User: Which surface of bacterial signal peptidase I does this nanobody cover?

Target: MSQIQSPTLFDLVLWIFRRRHRFQIEGLSMLPTLKDGDEVLIDRSAYQRSQPQINDLVILRHPHQPNFYLIKRITAIESQGQTCFVEGDNREASTDSNHFGWISQGLLVGKVTSLFL

Starting nanobody: QVQLVESGGALVQPGGSLRLSCAASGFISSMKTMRWYRQAPGKEREWVATIDLSTGYTAYEDSVKGRFTISRDDARNTVYLQMNSLKPEDTAVYYCAKPNPYGPDGRYYTSWGQGTQVTVSS

Predicted complex (target, then binder):
């Protein structure tokens, strides 16, 4: 399980210049990696520049409820790279690709870069 | 805006039990989480418990694990906090709370109830 790190000075500078965005974690699906109420910094342009990678932590739109955001881990990527399989680190508390299937990369909002303390 | 109203706070003896209620103006079945916090006099507000309303999974602060249980009743549109084996250290104003996303850019605000006083003393 990937560890999430504290923000680097670079991340904090990027946050100030609006190149990183702060999201509050809502829910229990990423325990123990992220707790309900934790705040993270995300790079909303990460997947405009590079491909998703297995083990990335991501914010995504729910595939069937467009106003809901989810945080999940990419655990598989289709060989052509256009869809991802995402799972919560806490399987018992996660509604994820085991329930709604593979998701389009277009639903990815951004890559989590750090835990904001 | 979702409105939250707590009730059930009282004066009880150590070892006693109380059940707090949080009535919501919106359907709790459409919410993602509901949280309980508490604030003792002169201290910062602290997290107590969370329920994930989509899965039913619950989490608790270490000092209340095994004594407190958060639950829901969709028909009454209410979230509960069952508090057992109460200690003087549990004396606080208890608040239910709901985070609200504030657009697509990660901003949020928290809806708070007015609070309900729990006092544990002989």

Advisor: It covers the target's strand around Gln24 and loops bearing Glu26, Leu28, Asp36 and Ala93. All structures and outcomes here are computed predictions, not measurements.

User: In the binder's CDR3 loop, Pro99 rests on target Glu26, and Asp105 grazes target Phe23 and Arg44. With Pro99 to Leu and Asp105 to Tyr, is binding tightened or loosened?

Advisor: Loosened, by the predictions. No reliable pose emerges, and neither change can be blamed alone. The start remains our reference, the best design so far, on which each mutant is built.

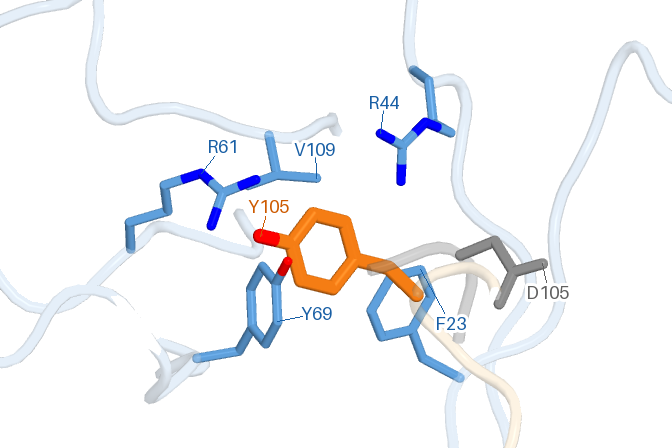
Asp105 to Tyr overlaid on the reference pose near target Phe23 and Arg44, with the old side chain gray, the new orange and target residues blue. In every panel, a dashed line is a polar contact in that particular model; the text counts only contacts that most of the models share.

User: Asp52 in CDR2 brushes target Gly27, Leu28 and Ala93. Should Asp52 to Asn improve the binder?

Advisor: No, expect a decline. The placement is uncertain, and such faint contacts don't explain the loss.

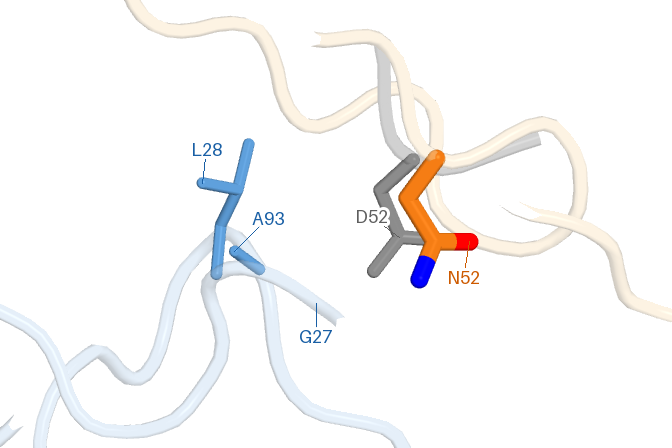
Asp52 to Asn, overlaid near target Gly27, Leu28 and Ala93.

User: Thr33 in CDR1 hydrogen-bonds to target Glu26; Thr50 in CDR2 touches target Leu28 and hydrogen-bonds to Asp36. Do Thr33 to Ser and Thr50 to Arg leave binding intact?

Advisor: They alter predicted binding for the worse, with no dependable pose. Losing a methyl group or adding arginine's bulk could be responsible.

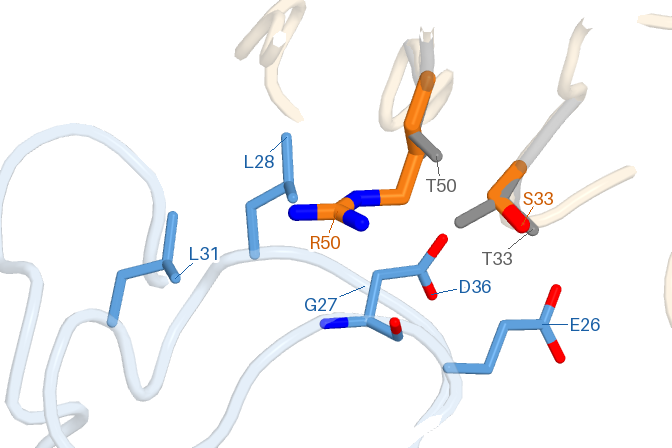
Thr33 to Ser and Thr50 to Arg, overlaid near target Glu26, Leu28 and Asp36.

User: Arg35 in CDR1 hydrogen-bonds to target Gln24 and salt-bridges Asp36. Is binding gained or reduced with Arg35 to Tyr plus Pro99 to Leu?

Advisor: Reduced, as modelled, and the pose is unsettled. Both mutants carrying Leu99 decline, which casts suspicion on it without isolating it.

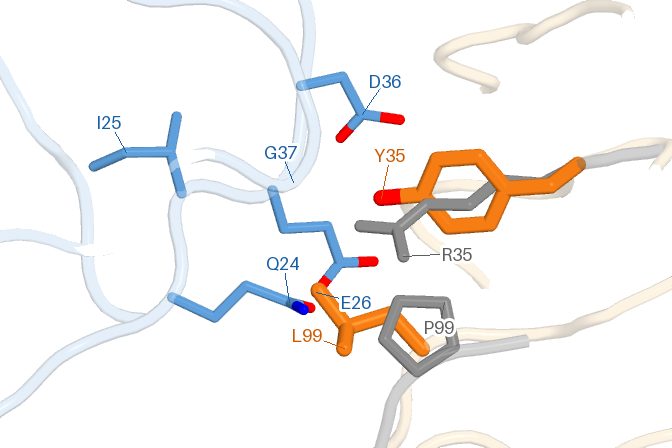
Arg35 to Tyr and Pro99 to Leu, overlaid near target Gln24, Glu26 and Asp36.

User: Does Thr33 to His, at that contact with target Glu26, tighten or loosen binding?

Advisor: Loosening is predicted. The new contacts are uncertain, but a ring probably cannot reproduce threonine's short-reach hydrogen bond.

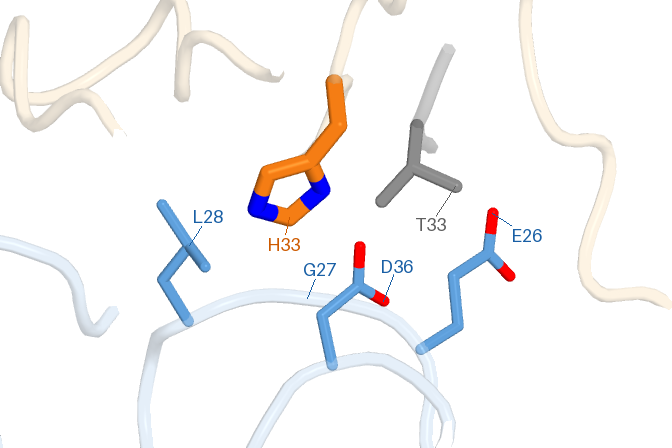
Thr33 to His near target Glu26 and Leu28.

User: Thr58 in CDR2 only skims target Leu28. Should we expect improvement from Thr58 to Ala?

Advisor: Yes, improvement is expected, and this becomes the reference. Alanine also just skims Leu28, while binder Pro104 loses its backbone hydrogen bond to target Arg44, so the contacts leave the gain unexplained.

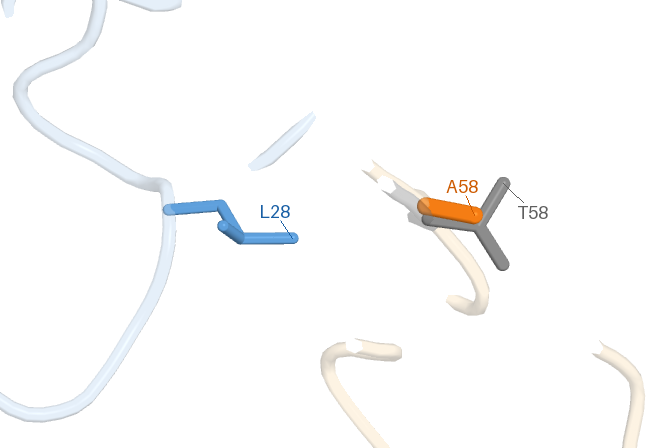
Thr58 to Ala beside target Leu28.

User: In CDR2, Thr55 touches target Ala93, and Tyr57 lies against target Leu28, Glu92 and Ala93. Do Thr55 to Gly and Tyr57 to Leu preserve binding or alter it?

Advisor: Predicted binding becomes far worse, without a credible pose. The pair removes an aromatic surface and may slacken the loop; either could matter.

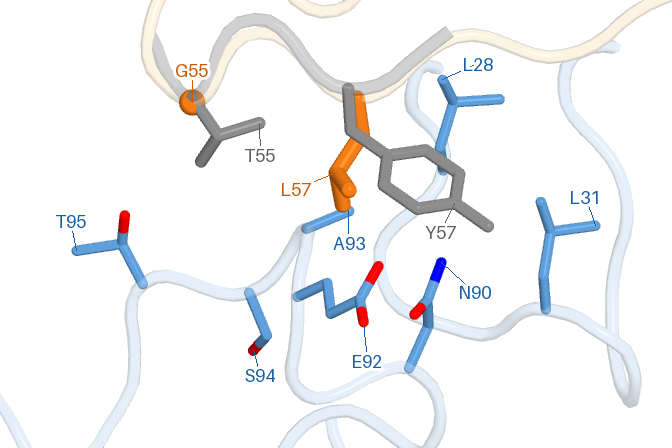
Thr55 to Gly and Tyr57 to Leu, overlaid near target Leu28, Glu92 and Ala93.

User: Ser29 in CDR1 has no lasting target contact. Is binding gained or reduced with Ser29 to Phe?

Advisor: Reduced, in the prediction. Phenylalanine finds no steady partner either, so the interface offers no explanation.

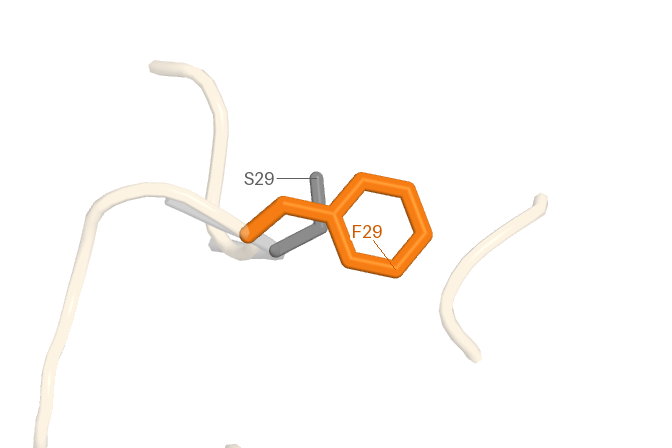
Ser29 to Phe, with no target residue close enough to draw.

User: Arg107 and Thr110 in CDR3 also lack steady contacts. With Arg107 to Phe and Thr110 to Leu, is binding tightened or loosened?

Advisor: Tightened, by the look of the model, and both join the reference. Phe107 settles against target Arg22, Gln24 and Glu39, while Leu110 stays unengaged. Binder Tyr102 gains packing with target Phe23 and Gln24 and a hydrogen bond to the latter's backbone, though binder Thr50 loses packing with target Asp36. The new ring plausibly seats CDR3 along the strand, but its contribution isn't isolated.

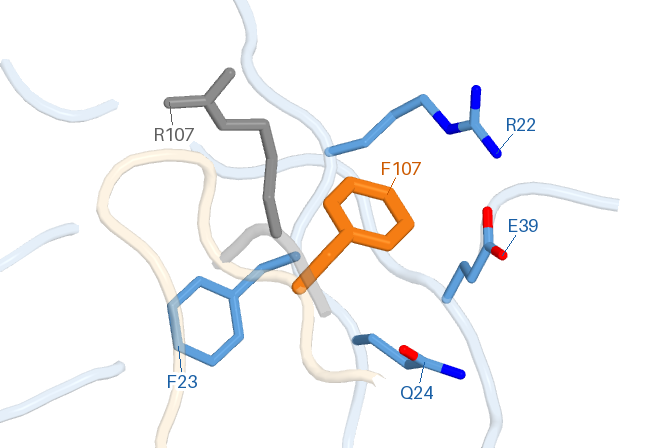
Arg107 to Phe near target Arg22, Gln24 and Glu39.

User: Binder Asp52 still grazes target Leu28 and Ala93. Would Asp52 to Tyr be an improvement?

Advisor: No, expect a steep decline. There is no trustworthy pose; perhaps the loop needs aspartate's compact shape and charge.

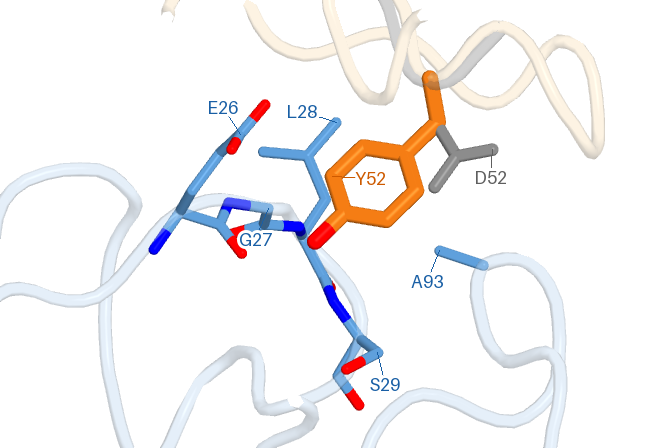
Asp52 to Tyr, overlaid near target Gly27, Leu28 and Ala93.

User: Does Arg35 to Tyr alone, removing the salt bridge to target Asp36, leave binding intact?

Advisor: About intact, as computed, so the reference keeps arginine. Tyrosine touches and hydrogen-bonds to Asp36. Nearby, binder Tyr108 replaces Thr50 in bonding to that aspartate, and binder Lys32 trades a hydrogen bond to target Glu26's backbone for a salt bridge. These exchanges seem to balance, further implicating Leu99 in the earlier pairing, although the reference differs.

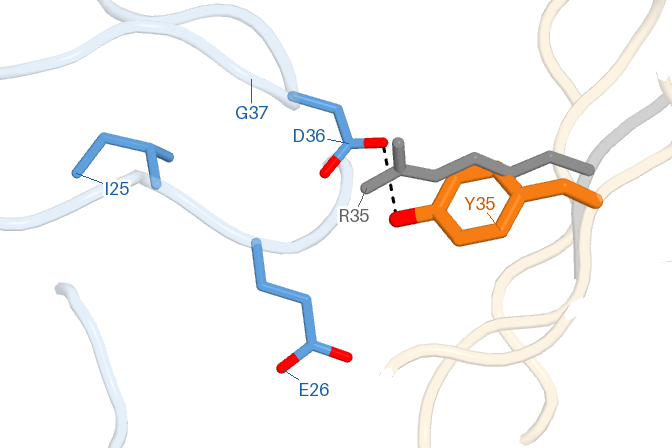
Arg35 to Tyr near target Glu26 and Asp36.

User: Is binding gained or reduced with Asp52 to Met, beside target Leu28, and Phe107 to Ser, replacing the ring against target Arg22, Gln24 and Glu39?

Advisor: Greatly reduced, the predictions say. Met52 presses on target Gly27 and Leu28, but Ser107 scarcely reaches Arg22, and binder Thr55 loses its packing with target Ala93. Both the missing ring and a disturbed CDR2 may contribute.

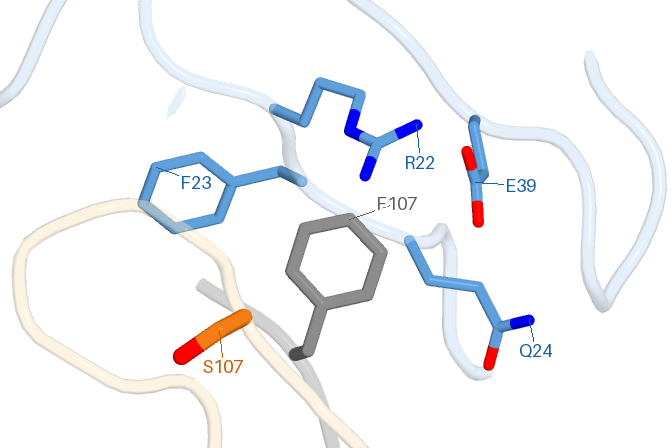
Phe107 to Ser near target Arg22, Gln24 and Glu39.

User: Binder Thr55 leans only on target Ala93. Does Thr55 to Tyr tighten or loosen binding?

Advisor: It tightens modelled binding and enters the reference. Tyrosine spans target Glu92, Ala93 and Ser94 and hydrogen-bonds to Thr95, while binder Asp52 now rests on target Ala93. A broad ring with a polar tip appears to suit this mostly polar loop.

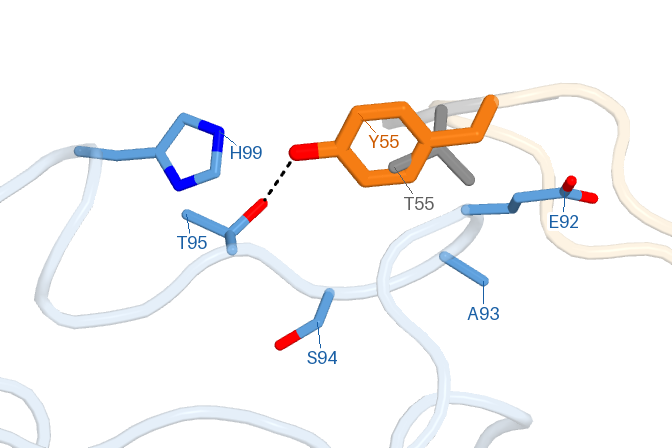
Thr55 to Tyr near target Glu92, Ala93, Ser94 and Thr95.

User: Gly106 in CDR3 shares a backbone-to-backbone hydrogen bond with target Gln24. Should Gly106 to Ser help?

Advisor: No, expect a large decline, with no clear placement. Glycine allows backbone angles and close approaches that this bond may require.

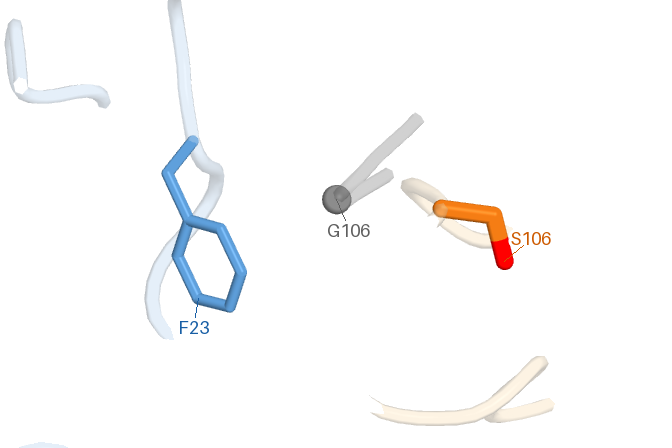
Gly106 to Ser, overlaid near target Phe23.

User: Binder Thr50 now touches target Leu28 and Asp36, hydrogen-bonding to the latter. Does Thr50 to Arg alone leave binding intact?

Advisor: It makes predicted binding much worse and leaves the pose unresolved. Despite the attractive acid nearby, arginine is probably too long for this space.

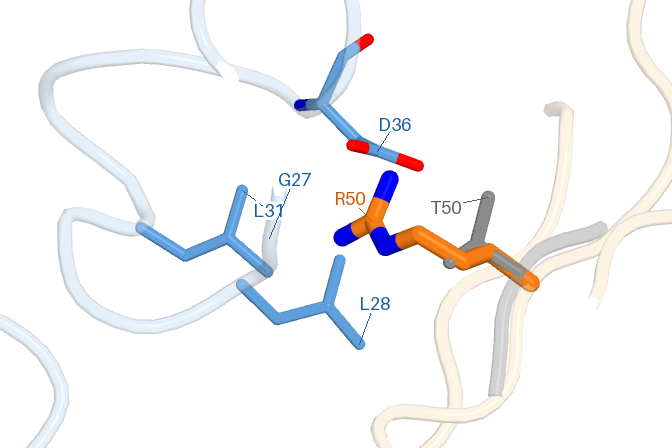
Thr50 to Arg, overlaid near target Leu28, Leu31 and Asp36.

User: Is binding gained or reduced with Pro99 to His, where the binder meets target Glu26?

Advisor: Sharply reduced, as computed, with no convincing pose. Together with the leucine mutants, this suggests that proline's compact, rigid ring shapes CDR3.

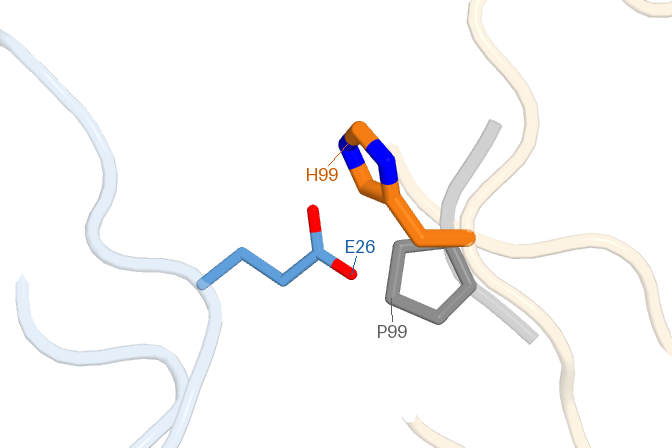
Pro99 to His, overlaid near target Glu26.

User: With Arg35 to Ile, again giving up the bridge to target Asp36, is binding tightened or loosened?

Advisor: Loosened considerably, by prediction. The new contacts are uncertain, but unlike arginine and tyrosine, isoleucine's side chain cannot donate a hydrogen bond, which may leave Asp36 short of a partner.

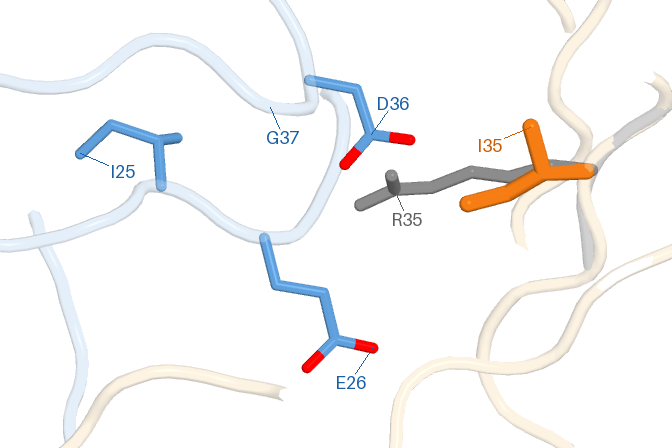
Arg35 to Ile, overlaid near target Glu26 and Asp36.

User: Which design is best overall, and what does this target want?

Advisor: The best combines Thr55 to Tyr, Thr58 to Ala, Arg107 to Phe and Thr110 to Leu. It is predicted to be far better than the start, with a confidently modelled interface.

Its sequence: QVQLVESGGALVQPGGSLRLSCAASGFISSMKTMRWYRQAPGKEREWVATIDLSYGYAAYEDSVKGRFTISRDDARNTVYLQMNSLKPEDTAVYYCAKPNPYGPDGFYYLSWGQGTQVTVSS

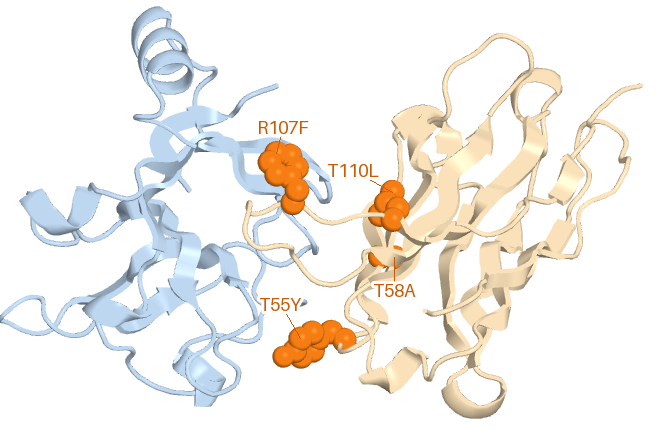
The whole final complex, with the target pale blue, the binder pale orange and side chains that differ from the start as orange spheres.

The predictions favor aromatic binder residues on two patches: Tyr55 and Tyr57 over the target's Ala93 loop, and Tyr102, Phe107 and Tyr108 along its Gln24 strand. They also favor polar partners for the target's acids: Thr33 for Glu26, and a small Thr50 plus arginine or tyrosine at 35 for Asp36.

On the binder, they favor keeping Asp52, Pro99 and Gly106, probably for loop shape, and avoiding bulk at 29, 33 and 50 or a purely hydrophobic side chain at 35.